Interviewer: What is the target?

Designer: A bacterial 3-hydroxybutyryl-CoA dehydratase, possibly just one domain of it. The binder is a helical minibinder of 92 residues.

Interviewer: The target sequence is: MTNITNITFSELKVGDCSHLSHQVTESDIRLFAASSGDNNPVHLDAEYASHTRFGHTIAHGMYSGVLISRVLGTQFPGPGTIYLSQSLNFCAPVLPNDTLTILLEVVALSDHKPVATLSCQITNQDEVVVCKGESVVLVPTEKQTVAMPPLPAFTEVDH

The starting binder is: GRYTAEDAAKYRAKRRALHREYVGVFERDKGGERERDRDFVEFHRFYRAQLERFRRRAREGDPEEEFRRFERAVRARLARVQRRAAARAARR

This is the structural model for those sequences.
């Protein structure tokens, strides 16, 4: 069991940052397709994908946004953060088994609401930028330490 | 210089190994998440600057020598990160 302590608006400063490195597995891609219903064959069908400009399967672009959301909600500022908006520019494809580094940095703090703007950048193992964006969040005002629930386990079934 | 496509593939493979190494260093650093993240951002900026320097200088000169310089600089900085992580662990 892992306990996470959030970061409150009063503690947050422009220039504060957080990072996460995550390998995007083929299982991650299949699970995201299953949960979202996004079964575009470019993500799941190697034969189909081989004839696209990519030449192979790629991860969903929105999976990058999911990883940004994970950092905001579980790390920085962490529990109690409320998502207000997100912009995303998809700069290069994410391939199966790429290791992505997600980097968030506070670029602005509101003068009259506990609202932060964070720049988002995601690079792969070749230091290629695959995604850029901007998050706007409502930052927690109350310091909390919470026990994080375990991730649920799933098993892929054959038909 | 003779910076070939084969050279580019060789140094890309070596850089990917180094990338896996530094990612592992930060994943094993369980001390002070704020300090770890600040160390990561500073290291990552340094790494990307050294990579850009390597890419520019390798085209103009001896790519093997320039890669050794790149790797040495990165490893020296990574060693500093590891010492800071050890100090954080000792404080806990």
């Amino acid at each position: 069991m892992t306990n996470i302590t959030n970061i409150t608006f009063s503690e947050l400063k422009v220039g504060d940052c957080s990072h996460l490195s995550h390998q995007v597995t083929e299982s991650d891609i299949r699970l995201f397709a299953a949960s979202s219903g996004d079964n575009n064959p470019v993500h799941l069908d190697a034969e189909y994908a081989s004839h696209t400009r990519f030449g192979h399967t790629i991860a969903h672009g929105m999976y990058s946004g999911v990883l940004i959301s994970r950092v905001l909600g579980t790390q920085f500022p962490g529990p109690g953060t409320i998502y207000l908006s997100q912009s995303l520019n998809f700069c290069a494809p994410v391939l199966p088994n790429d290791t992505l580094t997600i980097l968030l940095e506070v670029v602005a703090l509101s003068d009259h609401k506990p609202v932060a703007t964070l720049s988002c950048q995601i690079t792969n193992q070749d230091e290629v930028v695959v995604c850029k964006g901007e998050s706007v969040v409502l930052v927690p005002t109350e310091k909390q330490t919470v026990a994080m629930p375990p991730l649920p386990a799933f098993t892929e079934v054959d038909h | 210089g003779r910076y070939t496509a084969e050279d580019a593939a060789k140094y890309r493979a070596k850089r990917r190994a180094l990338h896996r190494e530094y990612v592992g260093v930060f994943e094993r650093d369980k001390g002070g998440e704020r300090e770890r993240d600040r160390d990561f951002v500073e290291f990552h900026r340094f790494y990307r600057a050294q990579l850009e320097r390597f890419r520019r200088r390798a085209r103009e000169g001896d790519p093997e020598e320039e890669f050794r310089r790149f790797e040495r600089a990165v490893r020296a900085r990574l060693a500093r990160v590891q010492r800071r992580a050890a100090a954080r662990a000792a404080r806990r």

Where do they meet?

Designer: The binder's first two helices lie across target strands carrying Asp16 to Ser21, Thr99 and Thr101, and reach an acidic loop at Asp126 and Glu127. All structures and binding effects here, however plausible, are computed rather than measured. Each step edits the parent, the best binder so far.

Interviewer: The first step is Arg12Tyr + Arg36Gly + Arg48Glu. Binder Arg12 rests on target Asp126, Arg36 grazes target His19, and Arg48 grazes Glu127 and Val129. Worth it?

Designer: Probably not; binding is predicted to fall sharply. No reliable pose emerges, so there are no new contacts to read. Removing positive charge beside the acidic loop and adding a glutamate there may be responsible, though glycine could also loosen the helix.

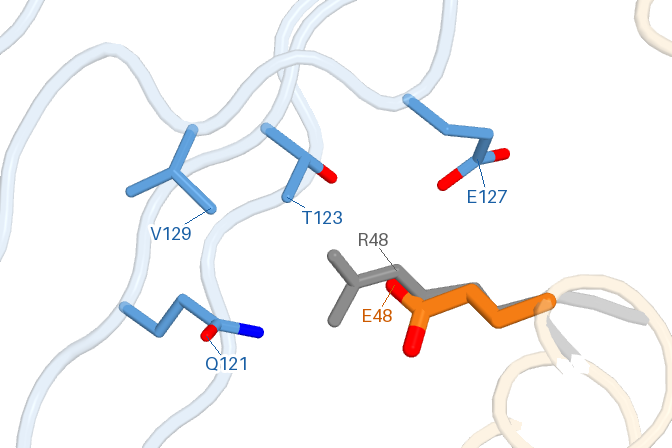
Arg48Glu laid onto the parent's pose near target Gln121, Thr123, Glu127 and Val129, with the old side chain gray, the new one orange and target residues blue. Throughout, dashed lines are the polar contacts of just the one model drawn; the discussion ignores those that don't recur across predictions.

Interviewer: Binder Arg16 lies against target Gln125 and forms a salt bridge with Asp126, Arg38 brushes Cys17, and Leu51 sits on Glu127. Better or worse after Arg16Asn + Arg38Ala + Leu51Ile?

Designer: Much worse, by prediction. Ile51 keeps its contact and Ala38 has no steady partner. Asn16 still meets Gln125 but, short and neutral, loses the salt bridge, a plausible cause.

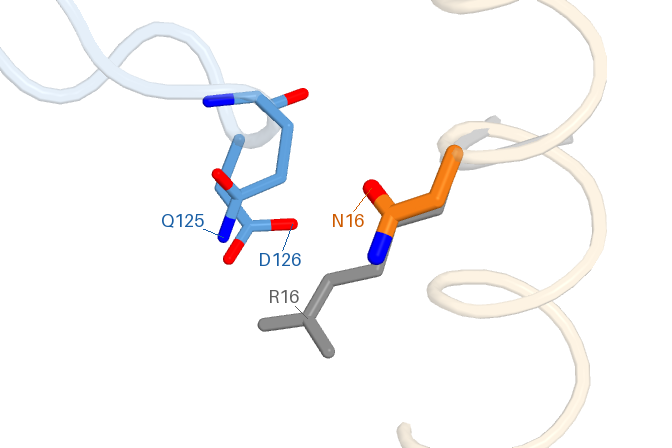
Arg16Asn with target Gln125 and Asp126.

Interviewer: Would Arg16Glu + Glu27Leu + Asp37Ser hurt the grip? Besides Arg16's loop contacts, binder Glu27 skims target Ser21, and Asp37 hydrogen-bonds to target Ser18 and His19.

Designer: Yes, it is expected to weaken greatly. Glu16 puts like charge beside Asp126, Leu27 has no lasting contact, and Ser37 bonds to the Cys17 backbone instead. Repulsion and the lost His19 bond probably both count.

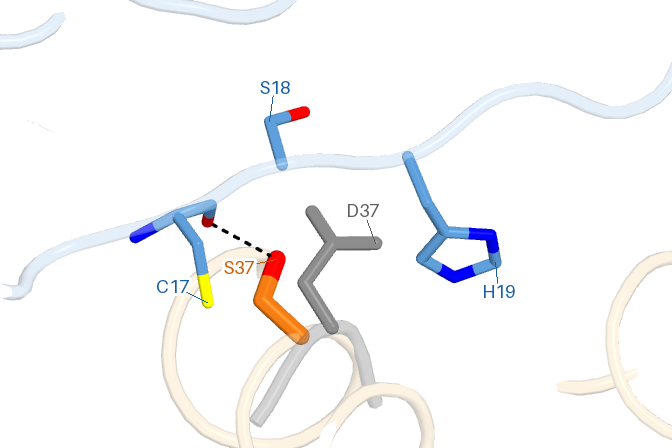
Asp37Ser with target Cys17, Ser18 and His19.

Interviewer: What about Arg34Gly + Asp37Glu? Binder Arg34 touches target Ile7 and pairs with Asp16, while Asp37 holds Ser18 and His19. Worth trying?

Designer: Probably, yes. A gain in binding is predicted, and this becomes the parent. Gly34 gives up those contacts, but Glu37 lies along Cys17 and Ser18 and bonds to both the backbone and side chain of target His19. Its extra reach may suit this strand, though the edits aren't separated. Binder Phe26 and Phe40 also gain packing.

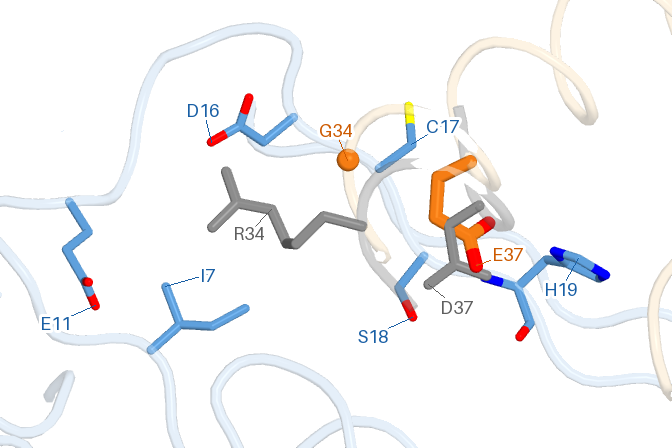
Asp37Glu and Arg34Gly with target Ile7, Glu11 and Asp16 to His19.

Interviewer: Binder Glu33 only grazes target Gln75, and Gly34 has no steady partner. Does Glu33Trp + Gly34Arg bind better or worse?

Designer: Better, the prediction says, and both edits carry forward. Trp33 settles against target Ile7, Asp16 and Phe76. The restored Arg34 pairs with Asp16 and bonds to the Glu11 backbone, despite the like charge of nearby Lys13. Covering a greasy patch and regaining a salt bridge could both help.

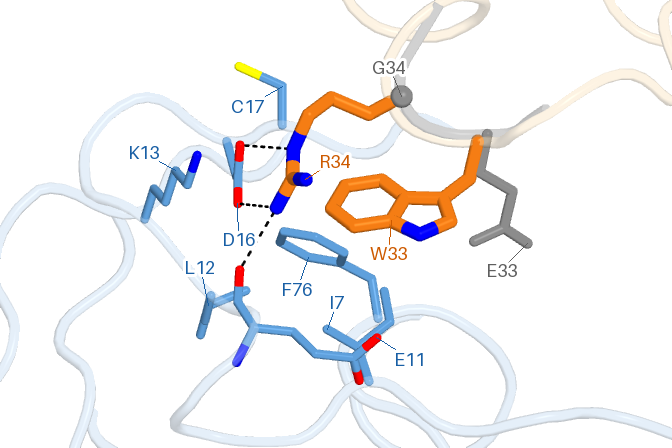
Glu33Trp and Gly34Arg with target Ile7, Glu11, Lys13, Asp16 and Phe76.

Interviewer: Would Tyr22Leu + Glu37Ile + Tyr47Phe hurt? Binder Tyr22 hydrogen-bonds to target Glu127, Tyr47 leans on it, and Glu37 grips target His19.

Designer: Yes, a large loss is predicted, with no dependable pose. Each edit strips a polar group, and the hydrogen bonds from positions 22 and 37 are the likelier losses.

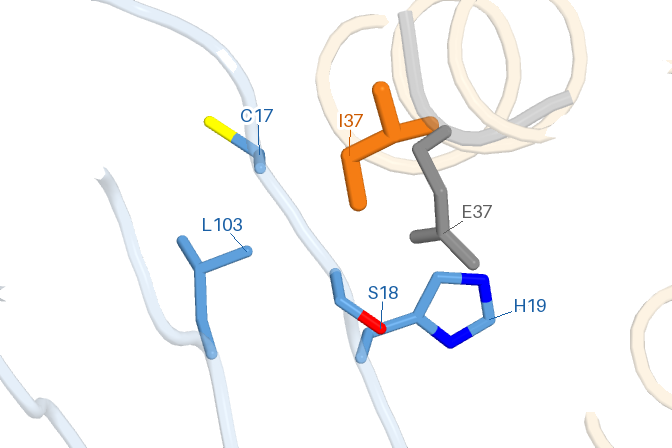
Glu37Ile with target Cys17, Ser18, His19 and Leu103.

Interviewer: Binder Phe40 covers target His19, Thr101 and Leu103, while Arg48 now bonds to Gln121 and touches Glu127. Is Phe40Leu + Arg48Tyr worthwhile?

Designer: Probably not; predicted binding drops steeply, and the binder can't be placed with confidence. Leucine may cover the strands less well than a flat ring, and tyrosine removes a positive charge near Glu127.

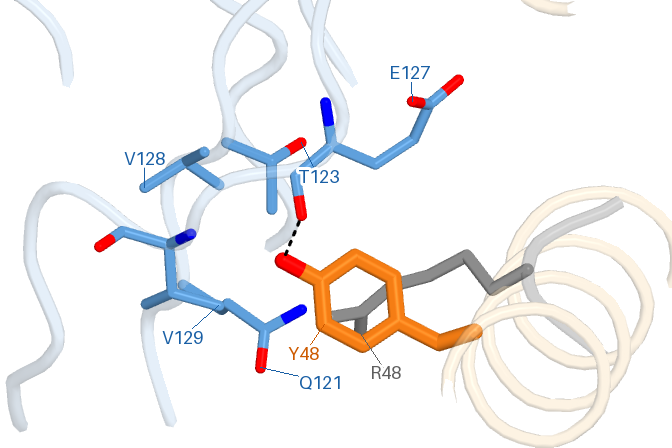
Arg48Tyr with target Gln121, Thr123, Glu127 and Val129.

Interviewer: Binder Phe26 rests on target His19, and Leu51 on Glu127. Better or worse with Phe26Tyr + Leu51Asp?

Designer: Far worse, apparently, in the model. Both keep their partners, but binder His44 and Arg55 lose their hydrogen bonds to the acidic loop. An aspartate against Glu127 may unsettle that region.

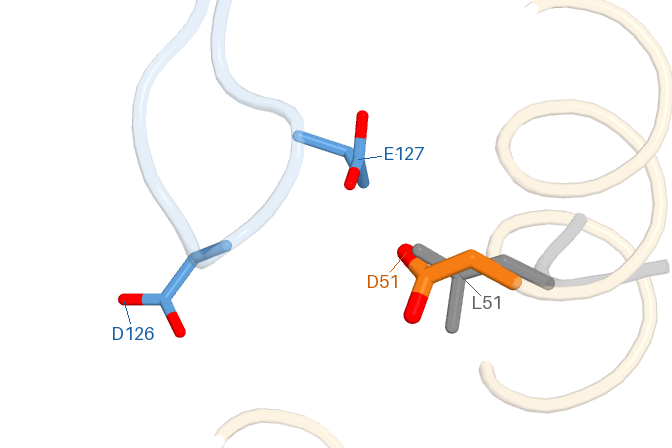
Leu51Asp with target Asp126 and Glu127.

Interviewer: Would Arg12Lys + Phe26Tyr + Phe40His weaken the hold? Binder Arg12 now just brushes target Asp126, and both phenylalanines meet target His19, with Phe40 also on Thr101 and Leu103.

Designer: Yes, severely, according to the prediction. Lys12 changes little and Tyr26 adds a bond to the His19 backbone, but His40 loses Thr101 and Leu103. The smaller, polar ring may be the problem, although Tyr26 also appears in the previous step.

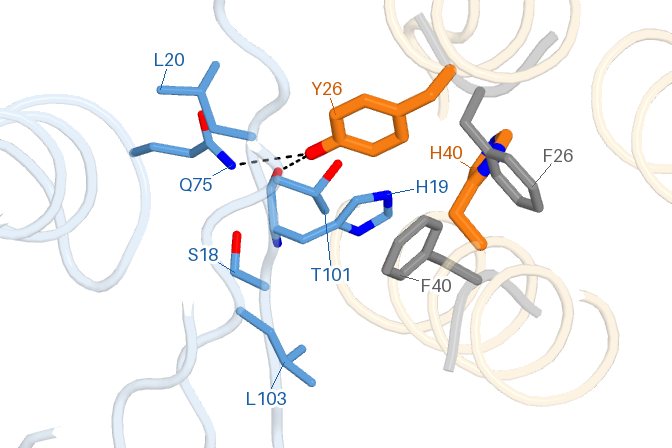
Phe40His and Phe26Tyr with target Ser18, His19, Thr101 and Leu103.

Interviewer: Consider Glu27Met + Glu37Ser + Val41Ser. Binder Glu27 skims target Ser21, Glu37 bonds to target His19, and Val41 sits against Cys17 and Leu103. Worth it?

Designer: Probably not; a steep fall is expected. Met27 still only skims Ser21, Ser37 turns to the Cys17 backbone, and Ser41 hardly reaches Cys17. The serines seem too short to maintain the hold on the strands.

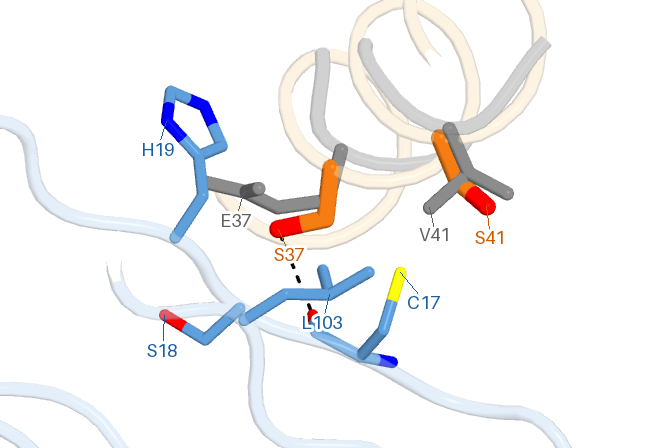
Glu37Ser and Val41Ser with target Cys17, Ser18, His19 and Leu103.

Interviewer: And Val41Asn + Tyr47Leu, with binder Val41 on target Cys17 and Leu103, and Tyr47 on Glu127? Better or worse?

Designer: Neither; predicted binding is similar, so the parent stays. Asn41 keeps Cys17 and trades Leu103 for a hydrogen bond to Glu105, while Leu47 still touches Glu127. Both positions appear to allow some variation.

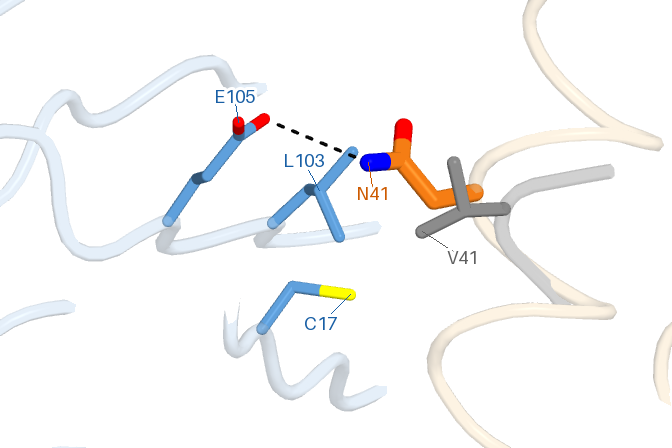
Val41Asn with target Cys17, Leu103 and Glu105.

Interviewer: The binder's own His19 lies against target Thr99 and Gln125, and Glu37 bonds to the target's His19. Would His19Pro + Glu37Asp hurt?

Designer: Yes, the modelled loss is large. Pro19 makes no steady contact, and binder Arg16 lets go of Gln125 and Asp126, perhaps because proline distorts the first helix. Asp37 still bonds to the side chain of target His19 but misses its backbone.

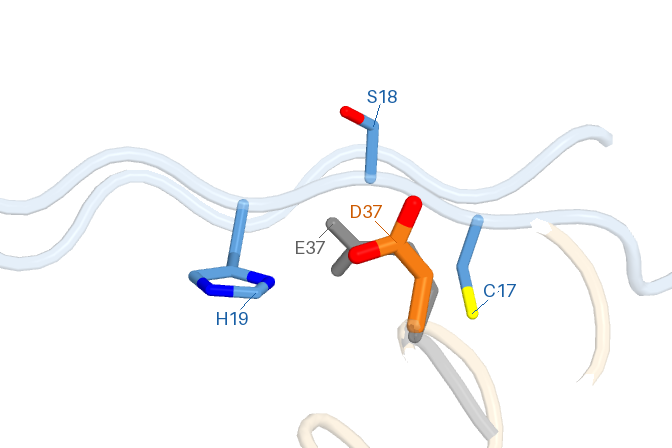
Glu37Asp with target Cys17, Ser18 and His19.

Interviewer: Is Arg16Lys + Arg34Trp worth making? Binder Arg16 pairs with target Asp126, and Arg34 with Asp16 and the Glu11 backbone.

Designer: Probably not; binding is predicted to be far weaker. Lys16 keeps Gln125 but forms no salt bridge, despite its charge. Trp34 moves onto Ile7, Asp16 and Phe76, the patch that binder Trp33 already uses. Lost charge pairs and crowding could both contribute.

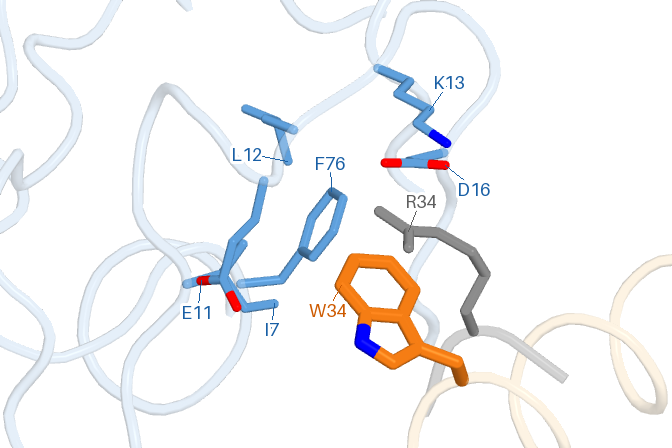
Arg34Trp with target Ile7, Glu11, Lys13, Asp16 and Phe76.

Interviewer: Binder Val23 touches target Ser21, Trp33 covers Ile7, Asp16 and Phe76, and Gln82, on the third helix, has no steady contact. Better or worse after Val23Ile + Trp33Arg + Gln82Glu?

Designer: Worse, by prediction. Ile23 keeps Ser21 and Glu82 stays uninvolved. Arg33 reaches Ile7 and Phe76 and bonds to the Cys17 backbone, but a charged chain probably suits that greasy patch less than a broad ring does.

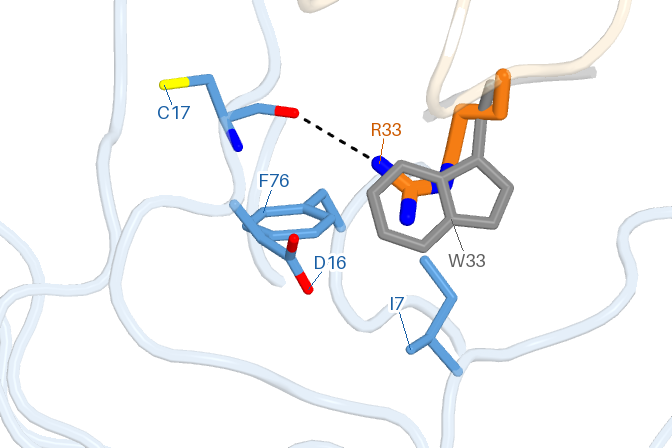
Trp33Arg with target Ile7, Asp16, Cys17 and Phe76.

Interviewer: Would Arg48Lys + Arg55His loosen the grip? Binder Arg48 bonds to target Gln121 and touches Glu127, and Arg55 bonds to the Asp126 backbone.

Designer: No, predicted binding holds about steady, and the parent is kept. Lys48 stays on Glu127, while His55 has no firm partner. Those hydrogen bonds seem dispensable, at least with a positive charge still at 48.

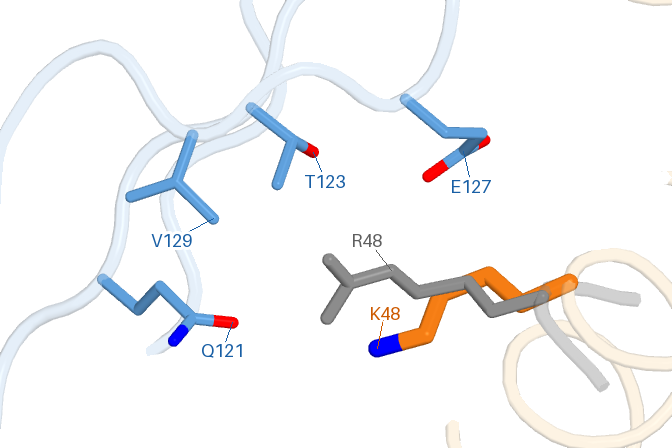
Arg48Lys with target Gln121, Thr123, Glu127 and Val129.

Interviewer: Binder Arg34 holds target Asp16 and the Glu11 backbone, and Phe40 spans target His19, Thr101 and Leu103. Is Arg34Lys + Phe40His worth a try?

Designer: Probably not; a large drop is computed. Lys34 keeps only the salt bridge. His40 hydrogen-bonds to target His19 but again leaves Thr101 and Leu103, and binder Glu37 loses its bond to the His19 side chain. The two may compete for that partner.

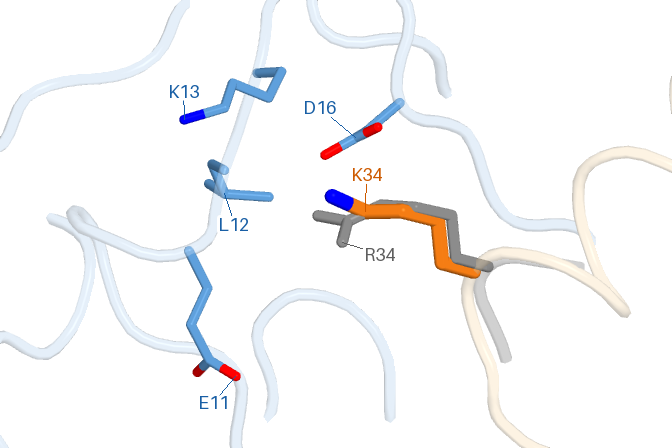
Arg34Lys with target Glu11, Leu12, Lys13 and Asp16.

Interviewer: Binder Val23 meets target Ser21, His44 hydrogen-bonds to Glu127, and Gln82 is without a steady partner. Better or worse after Val23Leu + His44Lys + Gln82Lys?

Designer: Better, in the prediction, and all three are kept. Leu23 stays on Ser21 and Lys82 makes no steady contact. Lys44 bonds to Thr123 and forms a salt bridge with Glu127, as binder Arg48 now does too. More positive charge at the acidic loop is the likeliest reason, though no variant isolates it.

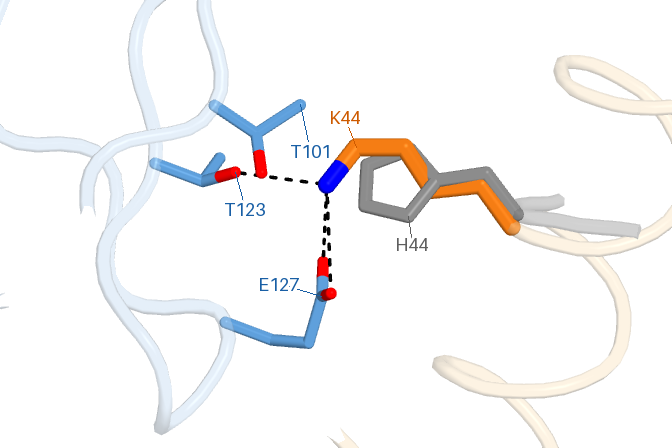
His44Lys with target Thr101, Thr123 and Glu127.

Interviewer: Which design comes out best overall?

Designer: That last one, which carries Val23Leu + Glu33Trp + Asp37Glu + His44Lys + Gln82Lys. It is predicted to bind far better than the start, with a confidently modelled interface.

Its sequence is: GRYTAEDAAKYRAKRRALHREYLGVFERDKGGWRERERDFVEFKRFYRAQLERFRRRAREGDPEEEFRRFERAVRARLARVKRRAAARAARR

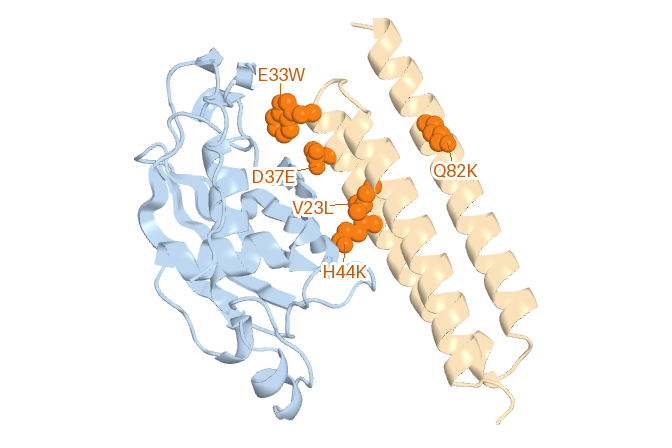
The final complex, with the target pale blue, the binder pale orange and side chains that differ from the start as orange spheres.

Interviewer: So what does this target want from a binder?

Designer: At the target's acidic loop, the predictions favor positive charge: binder Arg16 for Asp126, and Lys44 and an arginine or lysine at 48 for Glu127, with Tyr22 adding a hydrogen bond. On the strands, they favor Glu37, long enough to reach the backbone and side chain of target His19, and Phe40 lying over His19 and Thr101. At the far end, they favor Trp33 on target Ile7 and Phe76, with Arg34 paired to Asp16. Binder positions 41, 47 and 55 look more forgiving.

They argue against acidic side chains facing the loop, short or greasy residues at 37, smaller residues at 40, a second tryptophan at 34 and proline in the first helix. Since the edits always come in groups, each preference remains an inference.